Reading a minibinder interface on a TetR/AcrR family regulator

The surface this binder covers is a mostly helical patch, mixing charged and nonpolar side chains, on a TetR/AcrR family transcriptional regulator from Cellvibrionales. All the structures and binding outcomes here come from computation, and none from measurement.

Target sequence: MVQPRKTPKQARAKQRVADILAAAETLLANEGYDNFSTNRVAKDANINIASLYQYFPNKEALVYAINRKMLDEVIEGCKRYEGLMPTLSWEQLFDLMEKELITDTHHVKLVRALDYAIYTNEDLMAMELEHEQRIAEFYARMFTFYGSKWPQHSLLNSGRLIYKINNISYYDLGHLSKEDQQESLQIYEQHIKSLIEKIINQPKP

Starting binder sequence: ELYKTPVGELADVLLKYAQKIRATKKAKKAREIVKGFNKEIGETFNKLAPSADGLKLSAMQFVQQLGVDYQNEQLKEIEAAE

The 82-residue binder meets the target in three regions. Its N-terminal loop lies against the target's Glu73, Glu76, Glu100, Asp104 and His106. Its first helix runs past the target's Arg80, Leu84, Pro86 and Thr87, and its third helix covers target residues between Thr87 and Thr103. Each mutant is compared with the parent sequence, meaning the best design up to that point.

1. Is predicted binding to the target worse or better with Y3R? Better. Tyr3, in the binder's loop, makes a backbone hydrogen bond to the target's Glu73 and packs against its His106. Arginine keeps both and adds a salt bridge to the target's Asp104. A long, positive side chain suits this acidic neighborhood, which probably explains the gain, even though the binder's Val63 loosens from the target's Leu96. This mutant becomes the parent sequence.

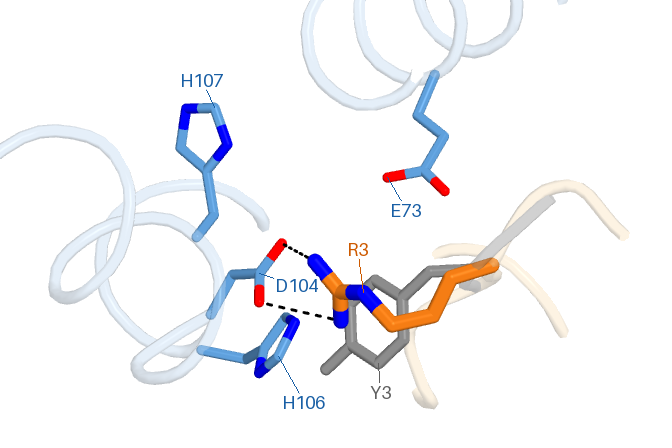
Y3R beside the target's Glu73, Asp104, His106 and His107, with the old side chain in gray, the new one in orange and target residues in blue. Dashes in these pictures mark polar contacts in a single prediction; the text follows the consensus of the predictions, so the two can differ.

2. Might Y70E make this a weaker binder? Yes, much weaker by prediction. Tyr70, on the binder's third helix, rests against the target's Thr87. With glutamate there, the binder cannot be placed reliably on the target. A broad aromatic ring plausibly provides packing that a shorter, charged side chain cannot. Tyr70 stays.

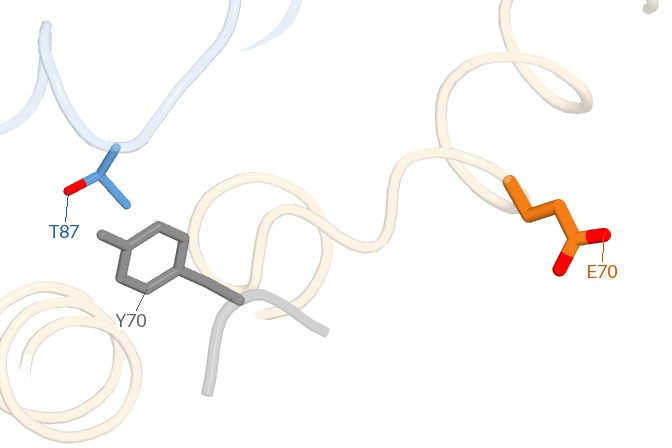
Y70E near the target's Thr87, with the mutant laid onto the parent's pose.

3. Is R22E bad news for binding? Yes, predicted binding suffers badly. In the parent sequence, Arg22 on the first helix hydrogen bonds to the target's Thr87, whereas the mutant yields no trustworthy complex. Glutamate reverses the charge, shortens the reach and cannot donate a hydrogen bond, and this mutant alone cannot separate those effects. Arg22 is kept.

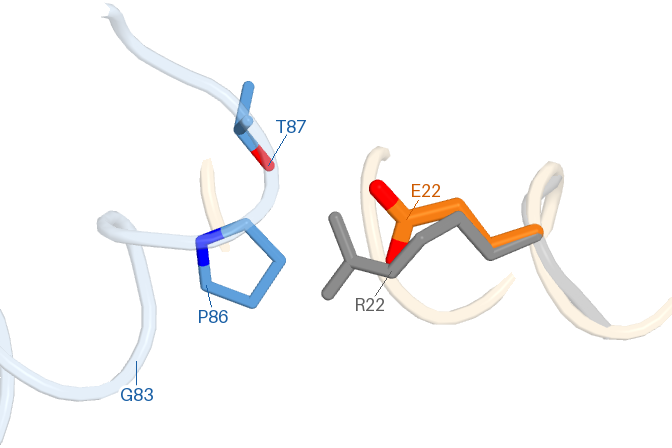
R22E overlaid on the parent's pose, near the target's Gly83, Pro86 and Thr87.

4. Does F62L compromise binding? No, predicted binding is about the same. Phe62, on the binder's third helix, lies across the target's Asp95, Leu96 and Lys99. Leucine reaches only Lys99, while the binder's Leu2 picks up contact with the target's Asp72. A smaller nonpolar side chain seems to suffice, but with no clear gain the parent sequence keeps phenylalanine.

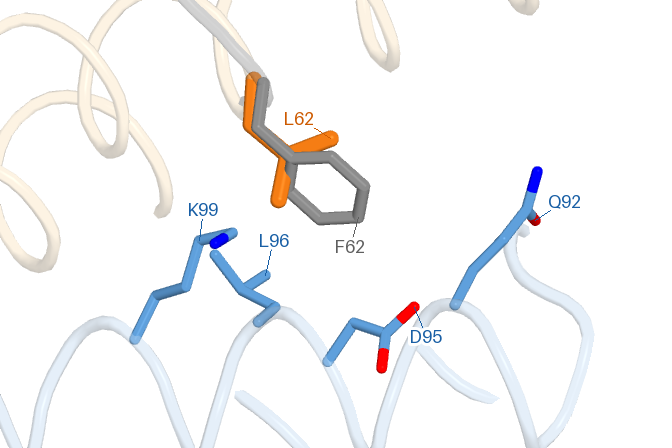
F62L with the target's Gln92, Asp95, Leu96 and Lys99.

5. What does L66Y do to affinity for the target? It lowers the predicted affinity sharply. Leu66, a turn further along the third helix, packs against the target's Leu88 and Gln92. Tyrosine finds no consistent partner, and the binder's Leu55 also loses touch with the target's Ile102. The larger ring and its polar hydroxyl may not fit where leucine does. The substitution is dropped.

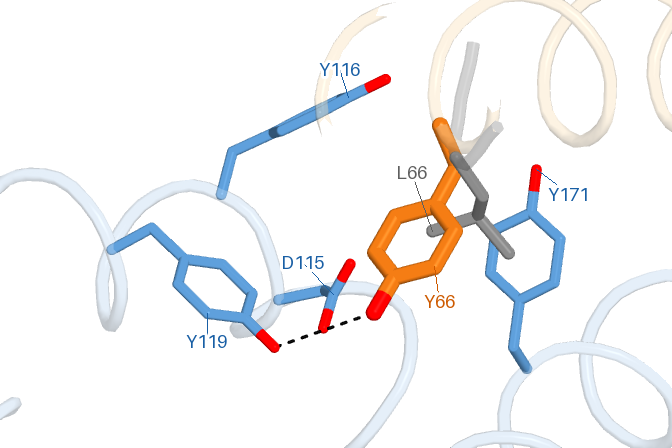
L66Y with the parent laid onto the mutant's pose, showing the target's Asp115, Tyr116, Tyr119 and Tyr171.

6. Is binding expected to be worse or better with T5K? Worse. Thr5, in the binder's loop, hydrogen bonds to the target's Glu100 and packs against Glu100 and Asp104. Lysine keeps the packing but loses the hydrogen bond. A positive charge looks attractive beside these acids, yet it apparently cannot replace a well-placed hydroxyl. The parent sequence is unchanged.

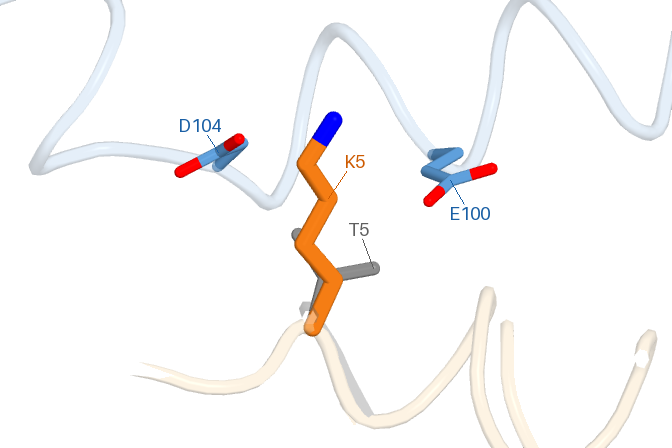
T5K beside the target's Glu100 and Asp104.

7. Would F62N weaken the binder? Yes, the predicted loss is large. The packing of the binder's Phe62 on the target's Asp95, Leu96 and Lys99 gives way to a complex too uncertain to interpret. Since leucine is tolerated and the similarly sized but polar asparagine is not, this position probably needs nonpolar surface more than it needs a ring. Phe62 remains.

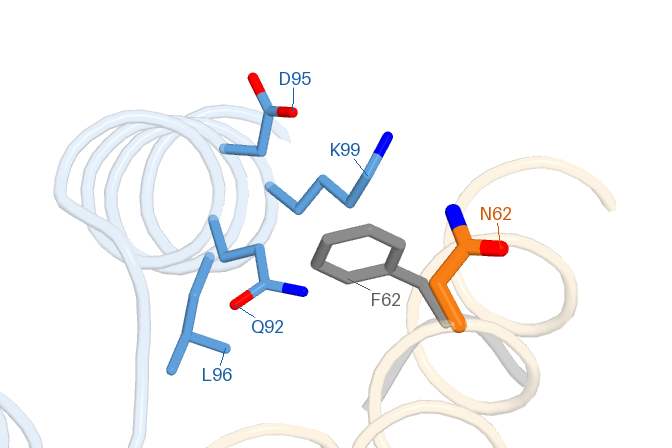
F62N superimposed on the parent's pose, with the target's Gln92, Asp95, Leu96 and Lys99.

8. Does T5R spell trouble for binding? Yes, predicted binding falls. Arginine still packs on the target's Glu100 and Asp104 and even forms a salt bridge to Asp104, but Thr5's hydrogen bond to Glu100 is gone. The binder's Leu2 gains contact with the target's Asp72, while its Gly8 loses a backbone hydrogen bond to the target's Arg80 and its Asp12 stops packing on that residue. A new salt bridge, it seems, need not repay what a long side chain disturbs. The mutant is set aside.

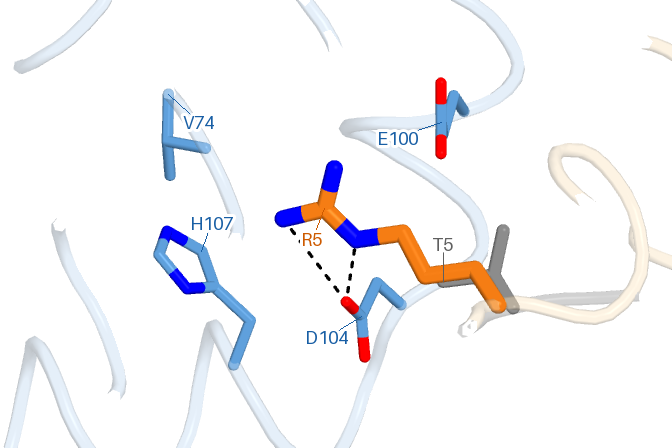
T5R among the target's Val74, Glu100, Asp104 and His107.

9. Is binding compromised by V63I? Yes, severely, according to the prediction. Val63, on the third helix of the parent sequence, only grazes the target's Leu96, and isoleucine packs against it. That looks like an improvement, so the contacts do not explain the loss. Even one added methylene group can be costly, and valine stays.

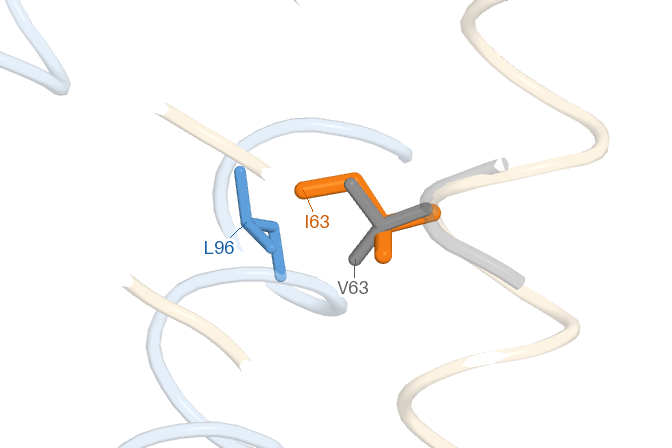
V63I next to the target's Leu96.

10. What effect does R22I have on affinity? It greatly lowers the computed affinity. Isoleucine has no side-chain group that could reproduce the hydrogen bond from the binder's Arg22 to the target's Thr87, and no dependable binding arrangement emerges. Because isoleucine is uncharged, glutamate's negative charge is unlikely to be the whole problem at this position. The parent sequence stands.

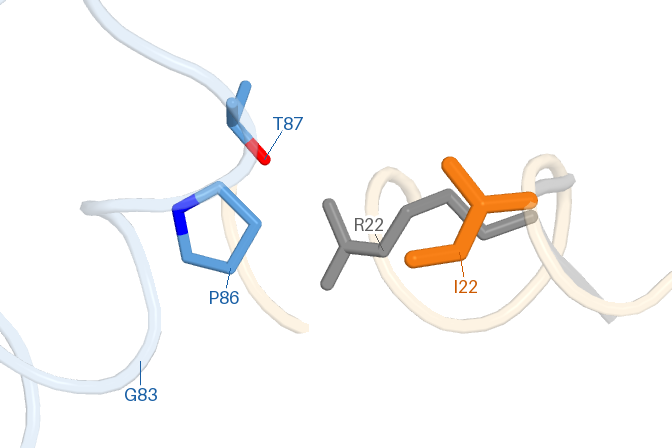
R22I placed on the parent's pose, beside the target's Gly83, Pro86 and Thr87.

11. Does predicted binding get worse or better with R22H? Far worse. Histidine can form hydrogen bonds, but it neither keeps Arg22's bond to the target's Thr87 nor settles against anything else. The binder shifts, and its Asp12, Ala18 and Leu55 lose their packing on the target's Arg80, Thr87 and Ile102, respectively. Polarity alone appears insufficient without arginine's reach or charge, so Arg22 is retained.

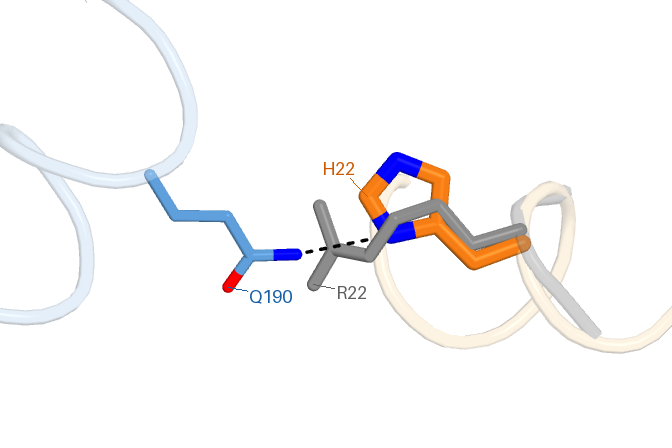
R22H with the parent laid onto the mutant's pose, showing the target's Gln190.

12. Could R3H leave the binder weaker? Yes, it is predicted to be weaker. Histidine preserves the loop's backbone hydrogen bond to the target's Glu73, but gives up Arg3's salt bridge to Asp104 and its packing on His106. The binder's Leu55 also comes away from the target's Ile102. Like tyrosine, this mostly neutral ring makes no salt bridge, which supports the idea that arginine helps through charge and length. Arg3 stays.

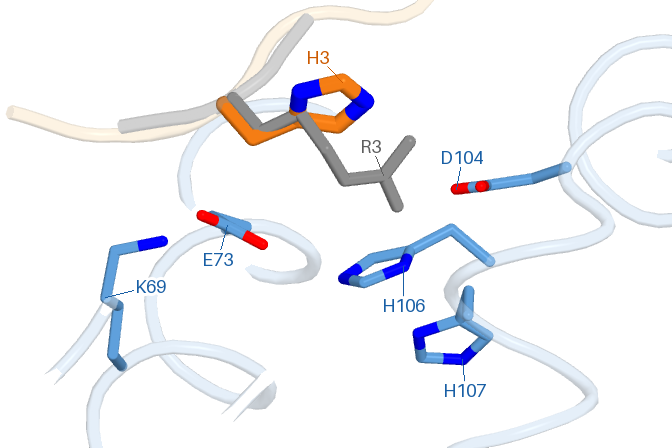
R3H with the target's Lys69, Glu73, Asp104, His106 and His107.

13. Is R22L bad news for binding? Yes, the modelled binding drops steeply. The hydrogen bond from the binder's Arg22 to the target's Thr87 is again unavailable, and the binder has no convincing placement. Leucine favors helices more than isoleucine does, so a poor helix former is unlikely to be the common cause. The loss of arginine's long, positive, hydrogen-bonding side chain fits all the mutants here, and it is kept.

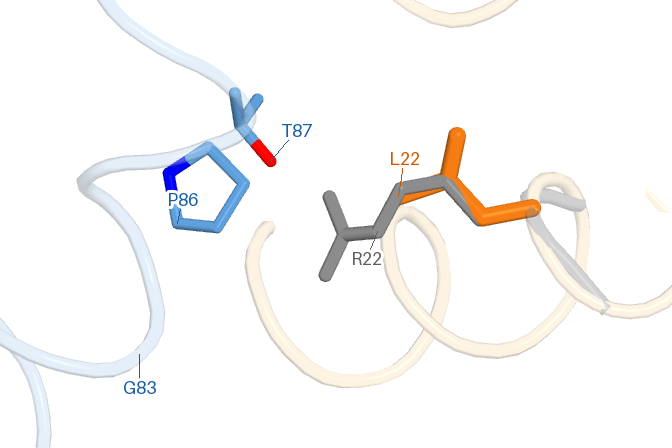
R22L overlaid on the parent's pose, with the target's Gly83, Pro86 and Thr87.

14. Does T5S compromise binding? It does not; it strengthens predicted binding. Serine keeps Thr5's hydrogen bond to the target's Glu100 and its packing on Glu100 and Asp104. Elsewhere, the binder's Val63 regains packing on the target's Leu96, while its Leu55 loses the target's Ile102. Keeping the hydroxyl probably separates serine from lysine and arginine, although the contacts do not show clearly why it beats threonine. This mutant becomes the parent sequence.

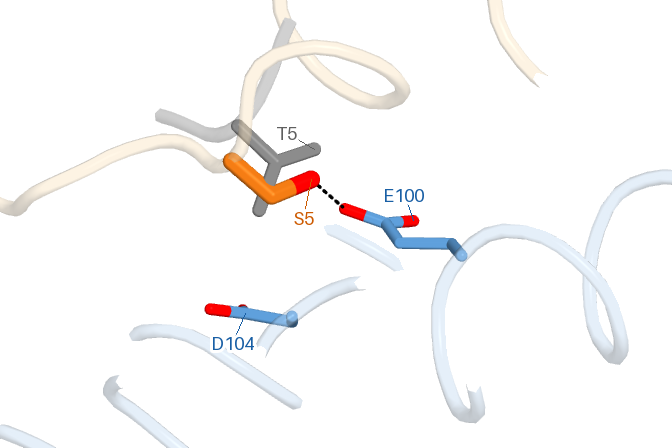
T5S next to the target's Glu100 and Asp104.

15. What does K56M do to affinity for the target? It leaves the predicted affinity roughly unchanged. Lys56, on the binder's third helix, packs against the target's Thr103, and methionine does the same, though the binder's Val63 slips off the target's Leu96. The contact at position 56 seems to rely on the side chain's carbon portion more than its charge. The substitution is not adopted.

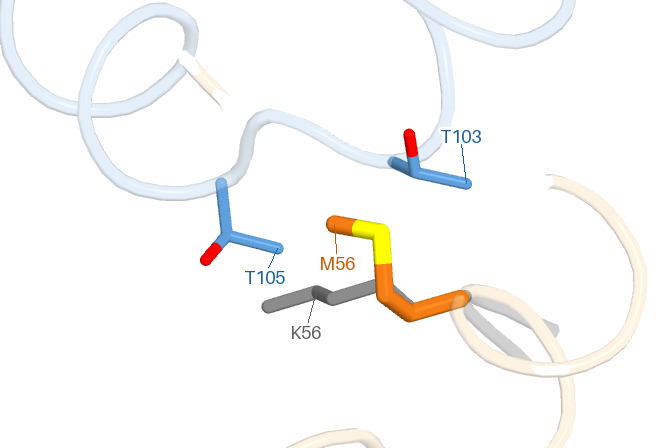
K56M beside the target's Thr103 and Thr105.

The best design overall is Y3R/T5S. It is predicted to bind far better than the starting design, and its interface is modelled with confidence.

Final binder sequence: ELRKSPVGELADVLLKYAQKIRATKKAKKAREIVKGFNKEIGETFNKLAPSADGLKLSAMQFVQQLGVDYQNEQLKEIEAAE

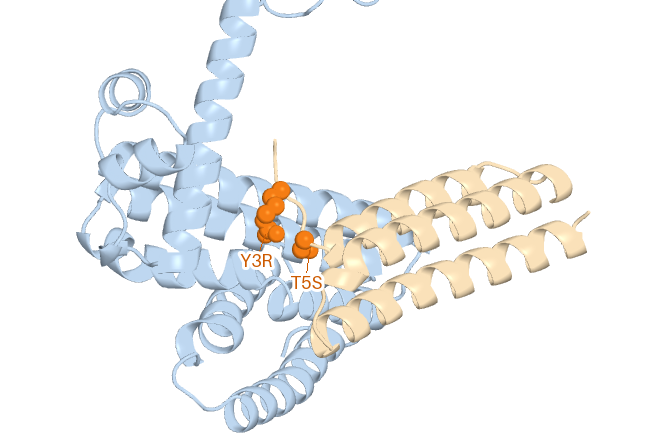
The whole final complex, with the target in pale blue, the binder in pale orange and the side chains of Y3R/T5S as orange spheres.

What does this target want from a binder? In the binder's loop, the predictions favor arginine at position 3, reaching the target's Asp104, and a small hydroxyl side chain at position 5, preferably serine, bonding to the target's Glu100. On the first helix they favor arginine at position 22, against the target's Pro86 and Thr87. The binder's Gly8 and Asp12 also engage the target's Arg80, and its Leu14 and Leu15 cover the target's Leu84, though these positions are untested. On the third helix the predictions favor a sizeable nonpolar residue at 62, valine at 63, leucine at 66 and tyrosine at 70, while 56 accepts lysine or methionine.

The predictions argue against histidine at binder position 3, long positive side chains at 5, every tested replacement of Arg22, asparagine at 62, the extra bulk of isoleucine at 63 or tyrosine at 66, and glutamate at 70.